# Side-chain changes in a minibinder against CheD

The target was the probable chemoreceptor glutamine deamidase CheD from a Bacillota bacterium. Its site comprised an exposed β-strand edge, the neighbouring sheet surfaces and the N-terminal segment, which a 79-residue minibinder met mainly through its third strand and first helix. All structures and binding effects here are computed predictions, not measurements.

Target sequence: MILEDRNITTIYSGEYYISDDPHVVIYTLLGSCIAVCLYDELNCIGGMNHFMLPQAVEGQHLKEGCYGLQSLELMIKDLLNQGARYQNLKAKIFGGGKMVGFSSQKNDISLANIRFALKYLESKQIPIIAKELGGTLGRKIYYVLADHSVYVQRLNREVNFSDGSRPVK

Starting binder: ETLFARFNSDGTIPIFVDEDDEDYWTVYAGPPRDEPATTQFEGPPTFESAEAIAEAYRRHGADPEAALRAALRRLRRRR

Predicted structure:
């Protein structure tokens, strides 16, 4: 059922959000970054993250949630603490586009992010129910907690995705 | 605006504004209950339209025309 009063919660790069409220829609904007939606449909709880790199490299001190390894570890732990069961977790994953205006090194990072996400979820035995990865377009992602469906809009023109960071005043 | 929706057997629902697909939606909703179908829908190319299309299909999978009519009534009331 579509709910009348939806609460759209935006996350930016390095963030994740978890909810059991069927009125919640988690939104993010992706370029080369990855969003992983993890959910337990039996216990009616889910979350979405947004990470920039597979893991920390020497000399980089980004926020922990910017790294896929740390972001997924934190989100899974938090889901379990809030009543999810590990055996019920399923995933839907999106992003990893090769963005116009990014260096070839930056687009290599998008491929590394895709490979990391697939390998991580496989190694954790979390089934990937749906994926839309790669390509050359940005994406708006709407994860609907009510039924765990994910709505993806591909953008047909360049937008400024500079890392999907939270705006600064 | 005329939106075209394809209800795939794998549970995806691509939604198009134009066959050239420069600005479109895909819904990852899970397995459908009925055979694949294609139809069109009058509404703006927004998240709310995509959501109405997806719910209409779930509720009325055996009668997609009735489902789309119900979805249109809901969008018109949401102003």
């Amino acid at each position: 059922m579509i709910l009348e009063d939806r609460n759209i919660t935006t996350i930016y790069s390095g963030e994740y959000y978890i909810s059991d409220d069927p009125h919640v829609v988690i939104y993010t904007l992706l370029g080369s970054c990855i969003a992983v939606c993890l959910y337990d449909e039996l216990n009616c709880i889910g979350g979405m993250n947004h990470f920039m790199l597979p893991q920390a490299v020497e000399g980089q001190h980004l926020k922990e949630g910017c790294y896929g390894l740390q972001s997924l570890e934190l989100m899974i732990k938090d889901l379990l603490n809030q009543g999810a069961r590990y055996q019920n977790l399923k995933a839907k994953i999106f992003g990893g586009g090769k963005m116009v205006g990014f260096s070839s090194q930056k687009n290599d990072i998008s491929l590394a992010n895709i490979r990391f996400a697939l390998k991580y979820l496989e190694s954790k035995q979390i089934p990937i129910i749906a994926k839309e990865l790669g390509g050359t377009l940005g994406r708006k992602i709407y994860y609907v907690l009510a039924d765990h469906s994910v709505y993806v809009q591909r953008l047909n023109r360049e937008v400024n995705f500079s890392d999907g960071s939270r705006p600064v005043k | 605006e005329t939106l075209f929706a394809r209800f795939n057997s794998d549970g995806t629902i691509p939604i198009f504004v134009d066959e050239d697909d420069e600005d479109y939606w895909t819904v990852y909703a899970g397995p459908p209950r009925d055979e694949p179908a294609t139809t069109q829908f009058e509404g703006p190319p927004t998240f709310e339209s995509a959501e109405a299309i997806a719910e209409a299909y779930r509720r009325h999978g055996a009668d997609p025309e009735a489902a789309l009519r119900a979805a249109l009534r809901r969008l018109r009331r949401r102003r």

Each variant introduced changes into the best binder so far, termed the running best.

## Y28->E and E51->D

Binder Y28 lay against target F94, A130, E132 and V152 and hydrogen-bonded to E132, while binder E51 touched target I2 and Y151 and formed a salt bridge with R6. With Y28->E and E51->D, predicted recognition deteriorated sharply. No reliable pose emerged. Replacing a ring with a carboxylate beside target E132 was plausibly costly, although neither change was isolated.

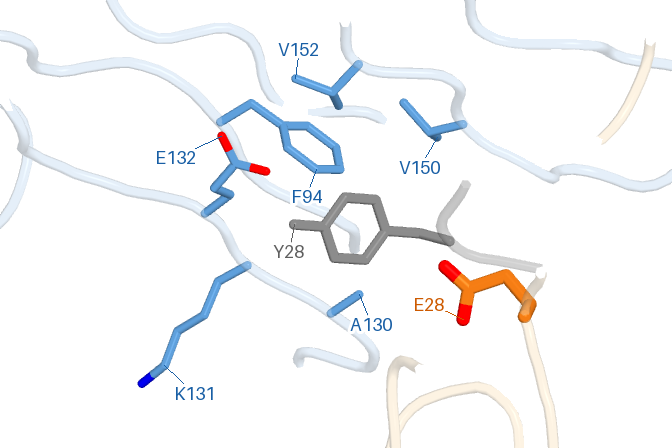
Y28->E, overlaid on the earlier pose near target F94 and E132, with the old side chain gray, the new one orange and target residues blue. Throughout, dashed lines are the polar contacts of just the one model drawn; a bond that most other predictions lack is treated as absent in the text.

## T26->R and V27->F

Binder T26 paired its backbone with target V152, and binder V27 rested on target Y151. In silico, T26->R with V27->F greatly lowered affinity. The binder could not be placed confidently, perhaps because the larger side chains obstructed strand pairing.

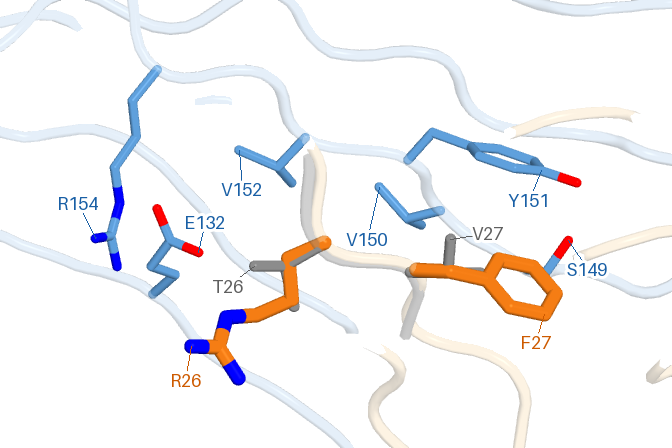
T26->R and V27->F beside target Y151, V152 and R154.

## E22->L and Y28->F

E22->L altered a binder loop residue that grazed target N156, and Y28->F removed the hydroxyl from the ring beside target E132. These changes undermined the modelled interaction. Binder L22 made no lasting contact, while F28 kept the ring packing and backbone bonds but lost the hydrogen bond to target E132, a likely contributor to the decline.

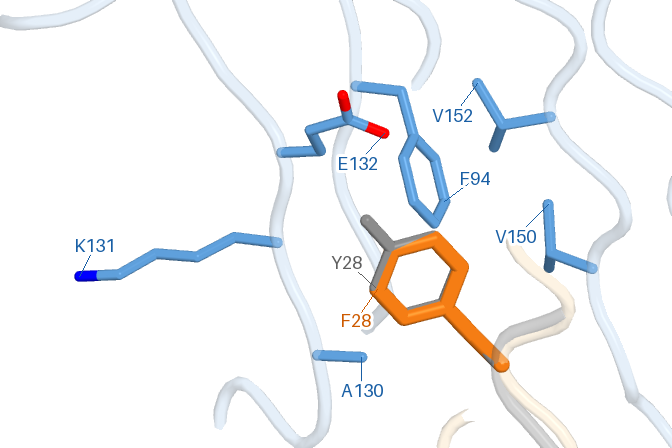
Y28->F among target F94, A130, E132 and V152.

## E1->M and T46->D

Neither binder E1, in the first strand, nor T46, in the loop before the first helix, touched CheD consistently. With E1->M and T46->D, the variant was predicted to bind better and became the running best. The new residues also lacked steady contacts, and binder R59 left target M1, so the contacts did not explain the gain.

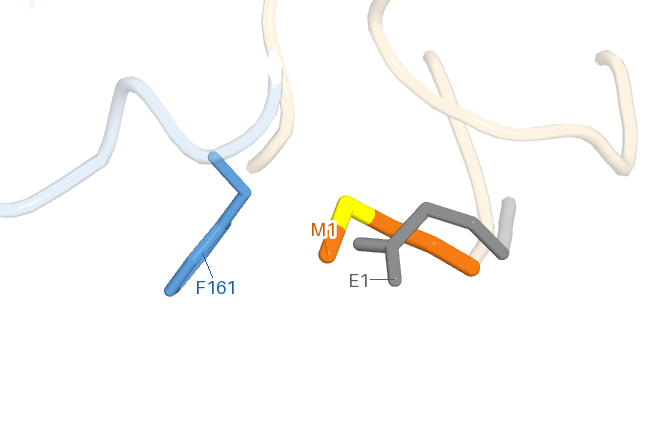
E1->M shown with target F161.

## Y28->N, A50->L and R58->Y

Binder Y28 covered the patch around target F94. In the first helix, binder A50 touched target Y151 and binder R58 formed a salt bridge with target D147. Together, Y28->N, A50->L and R58->Y severely hurt predicted binding. The pose became uncertain, and ring loss, crowding or removal of the positive charge could each have been responsible.

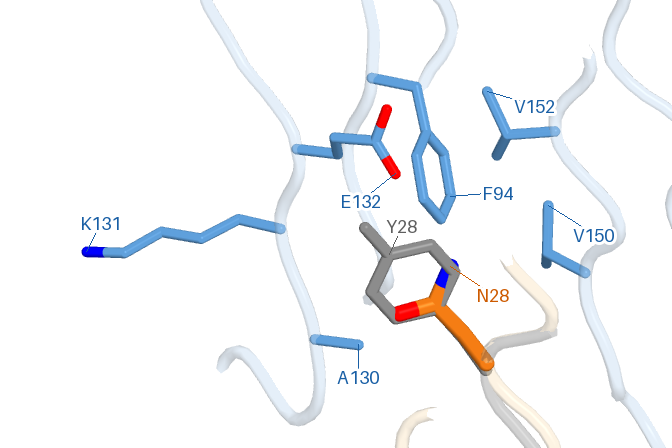
Y28->N near target F94, E132 and V152.

## V27->W and R78->N

Binder V27 contacted target Y151, whereas binder R78, in the second helix, had no steady partner on CheD. For V27->W with R78->N, computed binding got much worse. No dependable complex was obtained. As with phenylalanine, a large ring at binder position 27 probably did not fit.

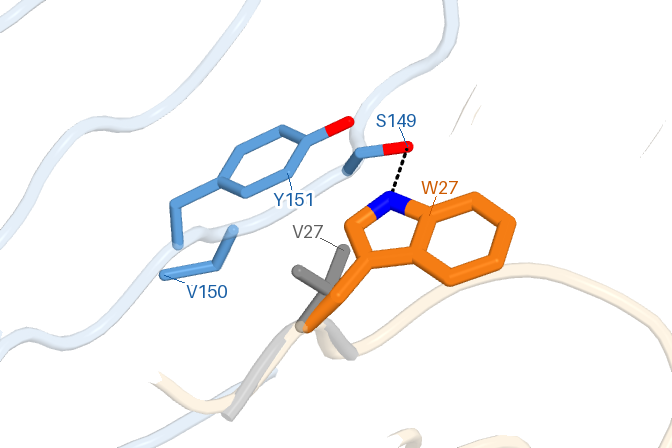
V27->W beside target S149, V150 and Y151.

## Y28->I and E48->D

Y28->I replaced the ring lying on target F94, and E48->D shortened a first-helix side chain salt-bridged to target R6. Predicted recognition deteriorated greatly, leaving no credible pose. Hydrophobicity alone may be insufficient at binder position 28, since branched isoleucine offers neither a flat face nor a hydroxyl, though the shorter acid could also have contributed.

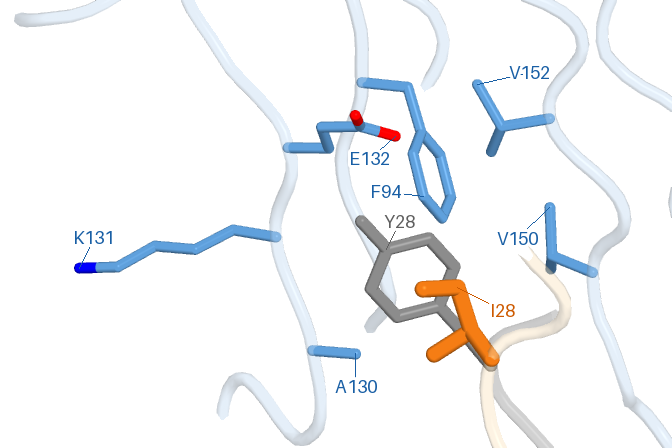
Y28->I among target F94, A130 and E132.

## Y24->Q, W25->H and V27->F

Along the third strand, binder Y24 paired its backbone with target R154, binder W25 touched target Y142, Y151, V152 and Q153, and binder V27 met target Y151. In silico, Y24->Q, W25->H and V27->F lowered affinity substantially. The binder's placement was unresolved. Bulk at position 27 was again a suspect, possibly compounded by loss of the tryptophan's packing.

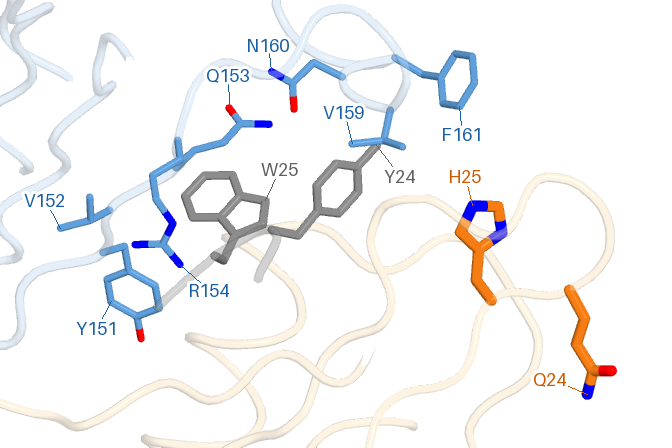
W25->H and Y24->Q, overlaid on the earlier pose near target Y151, Q153 and R154.

## D23->E and R78->H

Binder loop residue D23 made a backbone hydrogen bond with target R154, while binder R78 had no stable contact. After D23->E and R78->H, the predicted strength of the interaction was essentially undisturbed, and the running best was retained. Binder E23 only brushed target R154 and N156, and binder H78 stayed unengaged, suggesting that the loop's hydrogen bond mattered little.

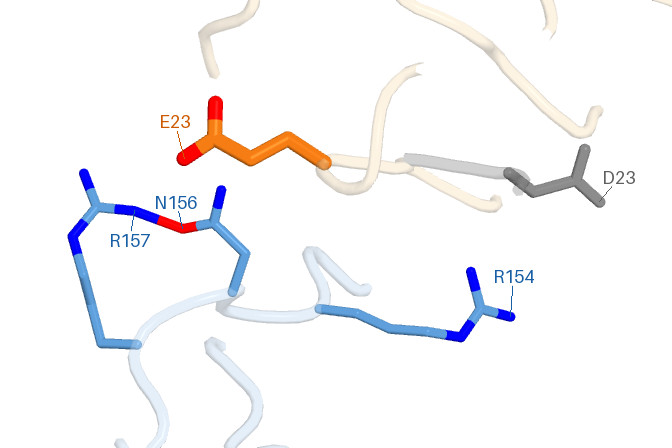
D23->E near target R154, N156 and R157, with the old binder overlaid on the new pose.

## F47->Y and E48->Q

Binder F47 sat against target V25, Y142, V144 and Y151, and binder E48 paired with target R6. With F47->Y and E48->Q, the variant was expected to bind worse. Binder Y47 kept only the two target tyrosines, and binder Q48 had no steady contact. Elsewhere, packing shifted from target I2 toward L3 and E4. Either the lost salt bridge or the reduced nonpolar contact might have been costly in this background.

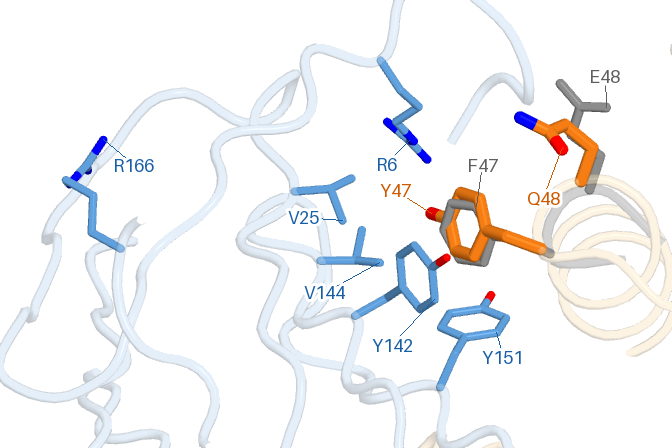
F47->Y and E48->Q with target R6, V25, Y142, V144 and Y151.

## V27->E and R77->T

Binder V27 leaned on target Y151, and binder R77, in the second helix, made no persistent contact. V27->E with R77->T badly hurt modelled binding. No trustworthy pose remained. Burying a charge against the target tyrosine was the likelier cause, suggesting that position 27 needed to be nonpolar as well as compact.

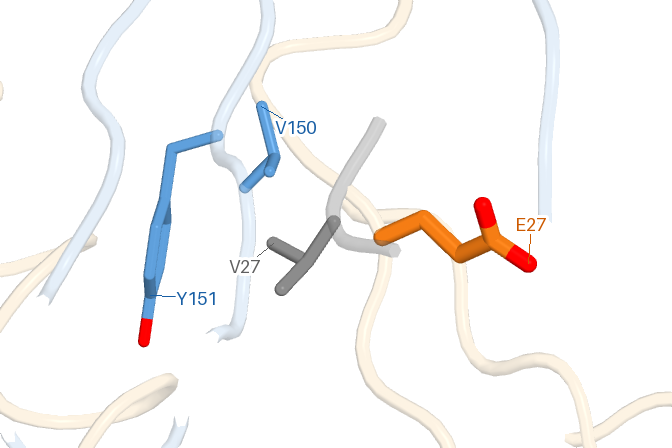
V27->E, overlaid on the earlier pose beside target V150 and Y151.

## Y24->E and E51->R

Binder Y24 held target R154 through its backbone, and binder E51 lay by target I2 and Y151. For Y24->E with E51->R, predicted binding got better, and both changes were carried forward. Binder E24 kept the backbone pairing and added a hydrogen bond to target Q153, as did the backbone of binder P45. Binder R51 lay against target V144 and Y151, while binder E55 lost contacts with the target's N-terminus. Arginine's long aliphatic stem may have suited the nonpolar sheet surface, but the new hydrogen bonds could equally have helped.

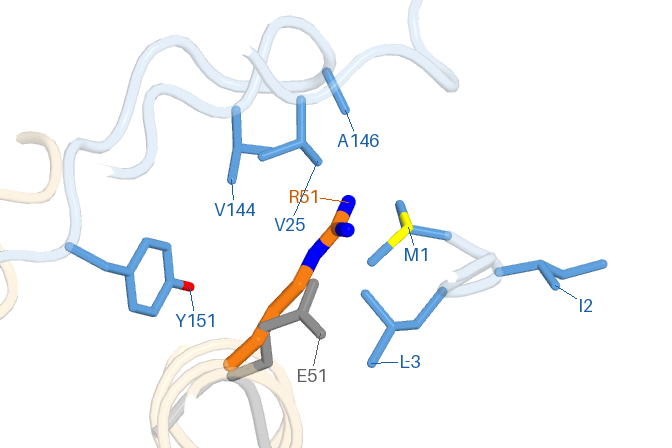
E51->R near target I2, V144 and Y151.

## D23->P, W25->V and F47->Y

Binder D23 made a backbone bond with target R154, binder W25 spanned target Y142 and Y151 to Q153, and binder F47 touched target I8, V25, Y142, V144 and Y151. With D23->P, W25->V and F47->Y, predicted recognition improved, giving a new running best.

Binder P23 merely grazed target R154, and binder V25 touched only target Q153. Binder Y47 lay against target Y142 and Y151 and gained a backbone hydrogen bond with Q153, while bonds from binder T26 to target R154 and binder P45 to target Q153 disappeared. Proline may have stiffened the loop, and valine favors strands. Because F47->Y had also appeared in a poorer variant, any benefit from it may have depended on its neighbours.

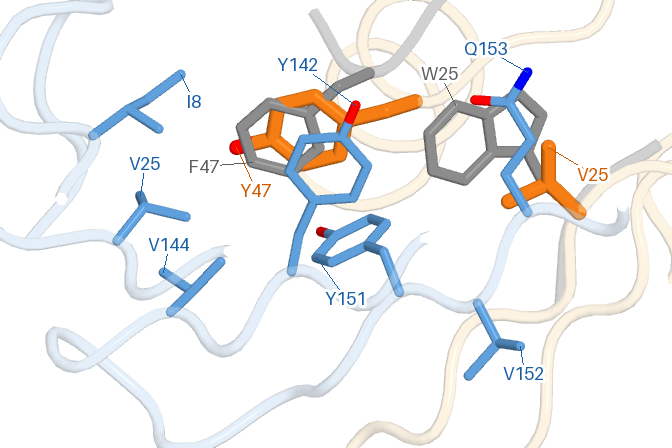
F47->Y and W25->V beside target Y142, Y151 and Q153.

## V25->T, A29->D and R58->E

Binder V25 touched target Q153, binder loop residue A29 skimmed target K92 and S149, and binder R58 paired with target D147. In silico, V25->T, A29->D and R58->E sharply lowered affinity. The complex could not be modelled reliably. Charge reversal opposite target D147 was a plausible cause, although the other changes also added polarity at the interface.

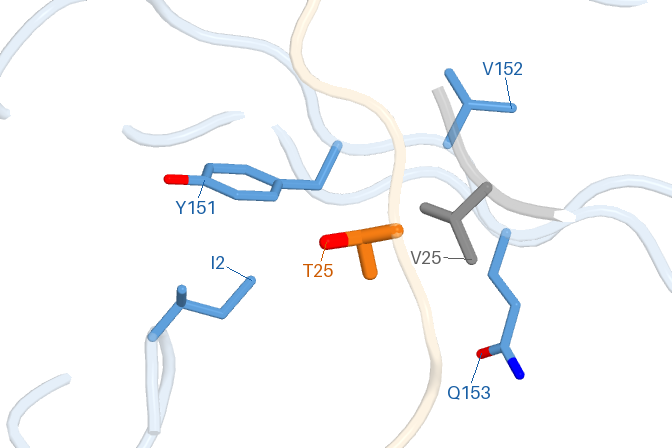
V25->T near target Y151, V152 and Q153.

## D46->Q and R77->H

Binder D46 lightly touched target Q153, and binder R77 had no regular contact. With D46->Q and R77->H, the variant was predicted to bind worse. Contacts at both positions were unchanged and offered no explanation. Aspartate may have capped the start of the first helix, which would also fit the earlier gain with T46->D, but it was never tested alone.

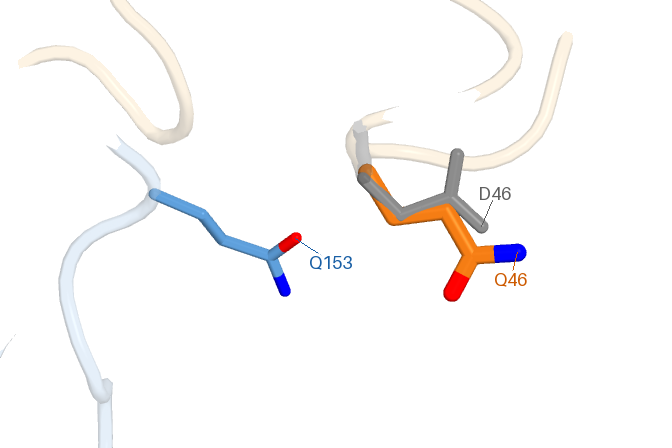
D46->Q beside target Q153.

## The final design and the preferences of CheD

The overall best design combined E1->M, D23->P, Y24->E, W25->V, T46->D, F47->Y and E51->R. It had a confidently modelled interface and was predicted to bind far better than the starting binder.

Final binder: MTLFARFNSDGTIPIFVDEDDEPEVTVYAGPPRDEPATTQFEGPPDYESARAIAEAYRRHGADPEAALRAALRRLRRRR

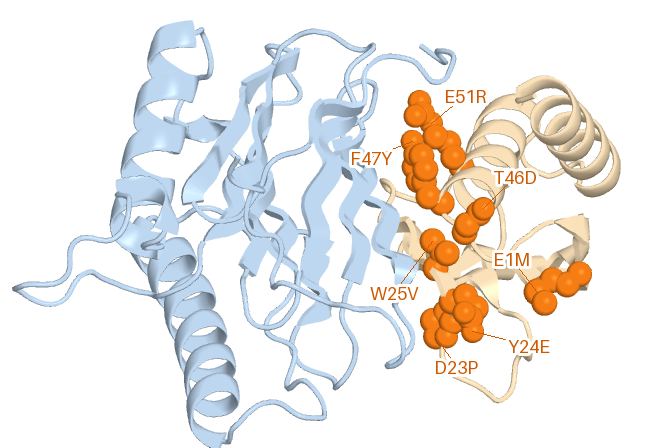
The final complex, with the target pale blue, the binder pale orange and side chains that differ from the start as orange spheres.

The predictions favored a binder strand whose positions 24, 26 and 28 paired backbones with target R154, V152 and V150. Tyrosine was preferred at binder position 28, with its ring on target F94 and a hydrogen bond to E132. Compact, nonpolar valine suited binder position 27, while positions 24 and 25 did not need aromatic rings.

On the first helix, the favored binder surrounded target Y151 with an aromatic residue at 47, alanines at 50 and 54 and arginine at 51. It also kept aspartate at 46 and placed R58 opposite target D147. Binder E48 ended close to the like charge of target D5, so its value remained uncertain.

Although every change was made alongside others, the predictions argued against bulk or negative charge at binder position 27, giving up the positive charge at 58, and removing the ring or hydroxyl at 28.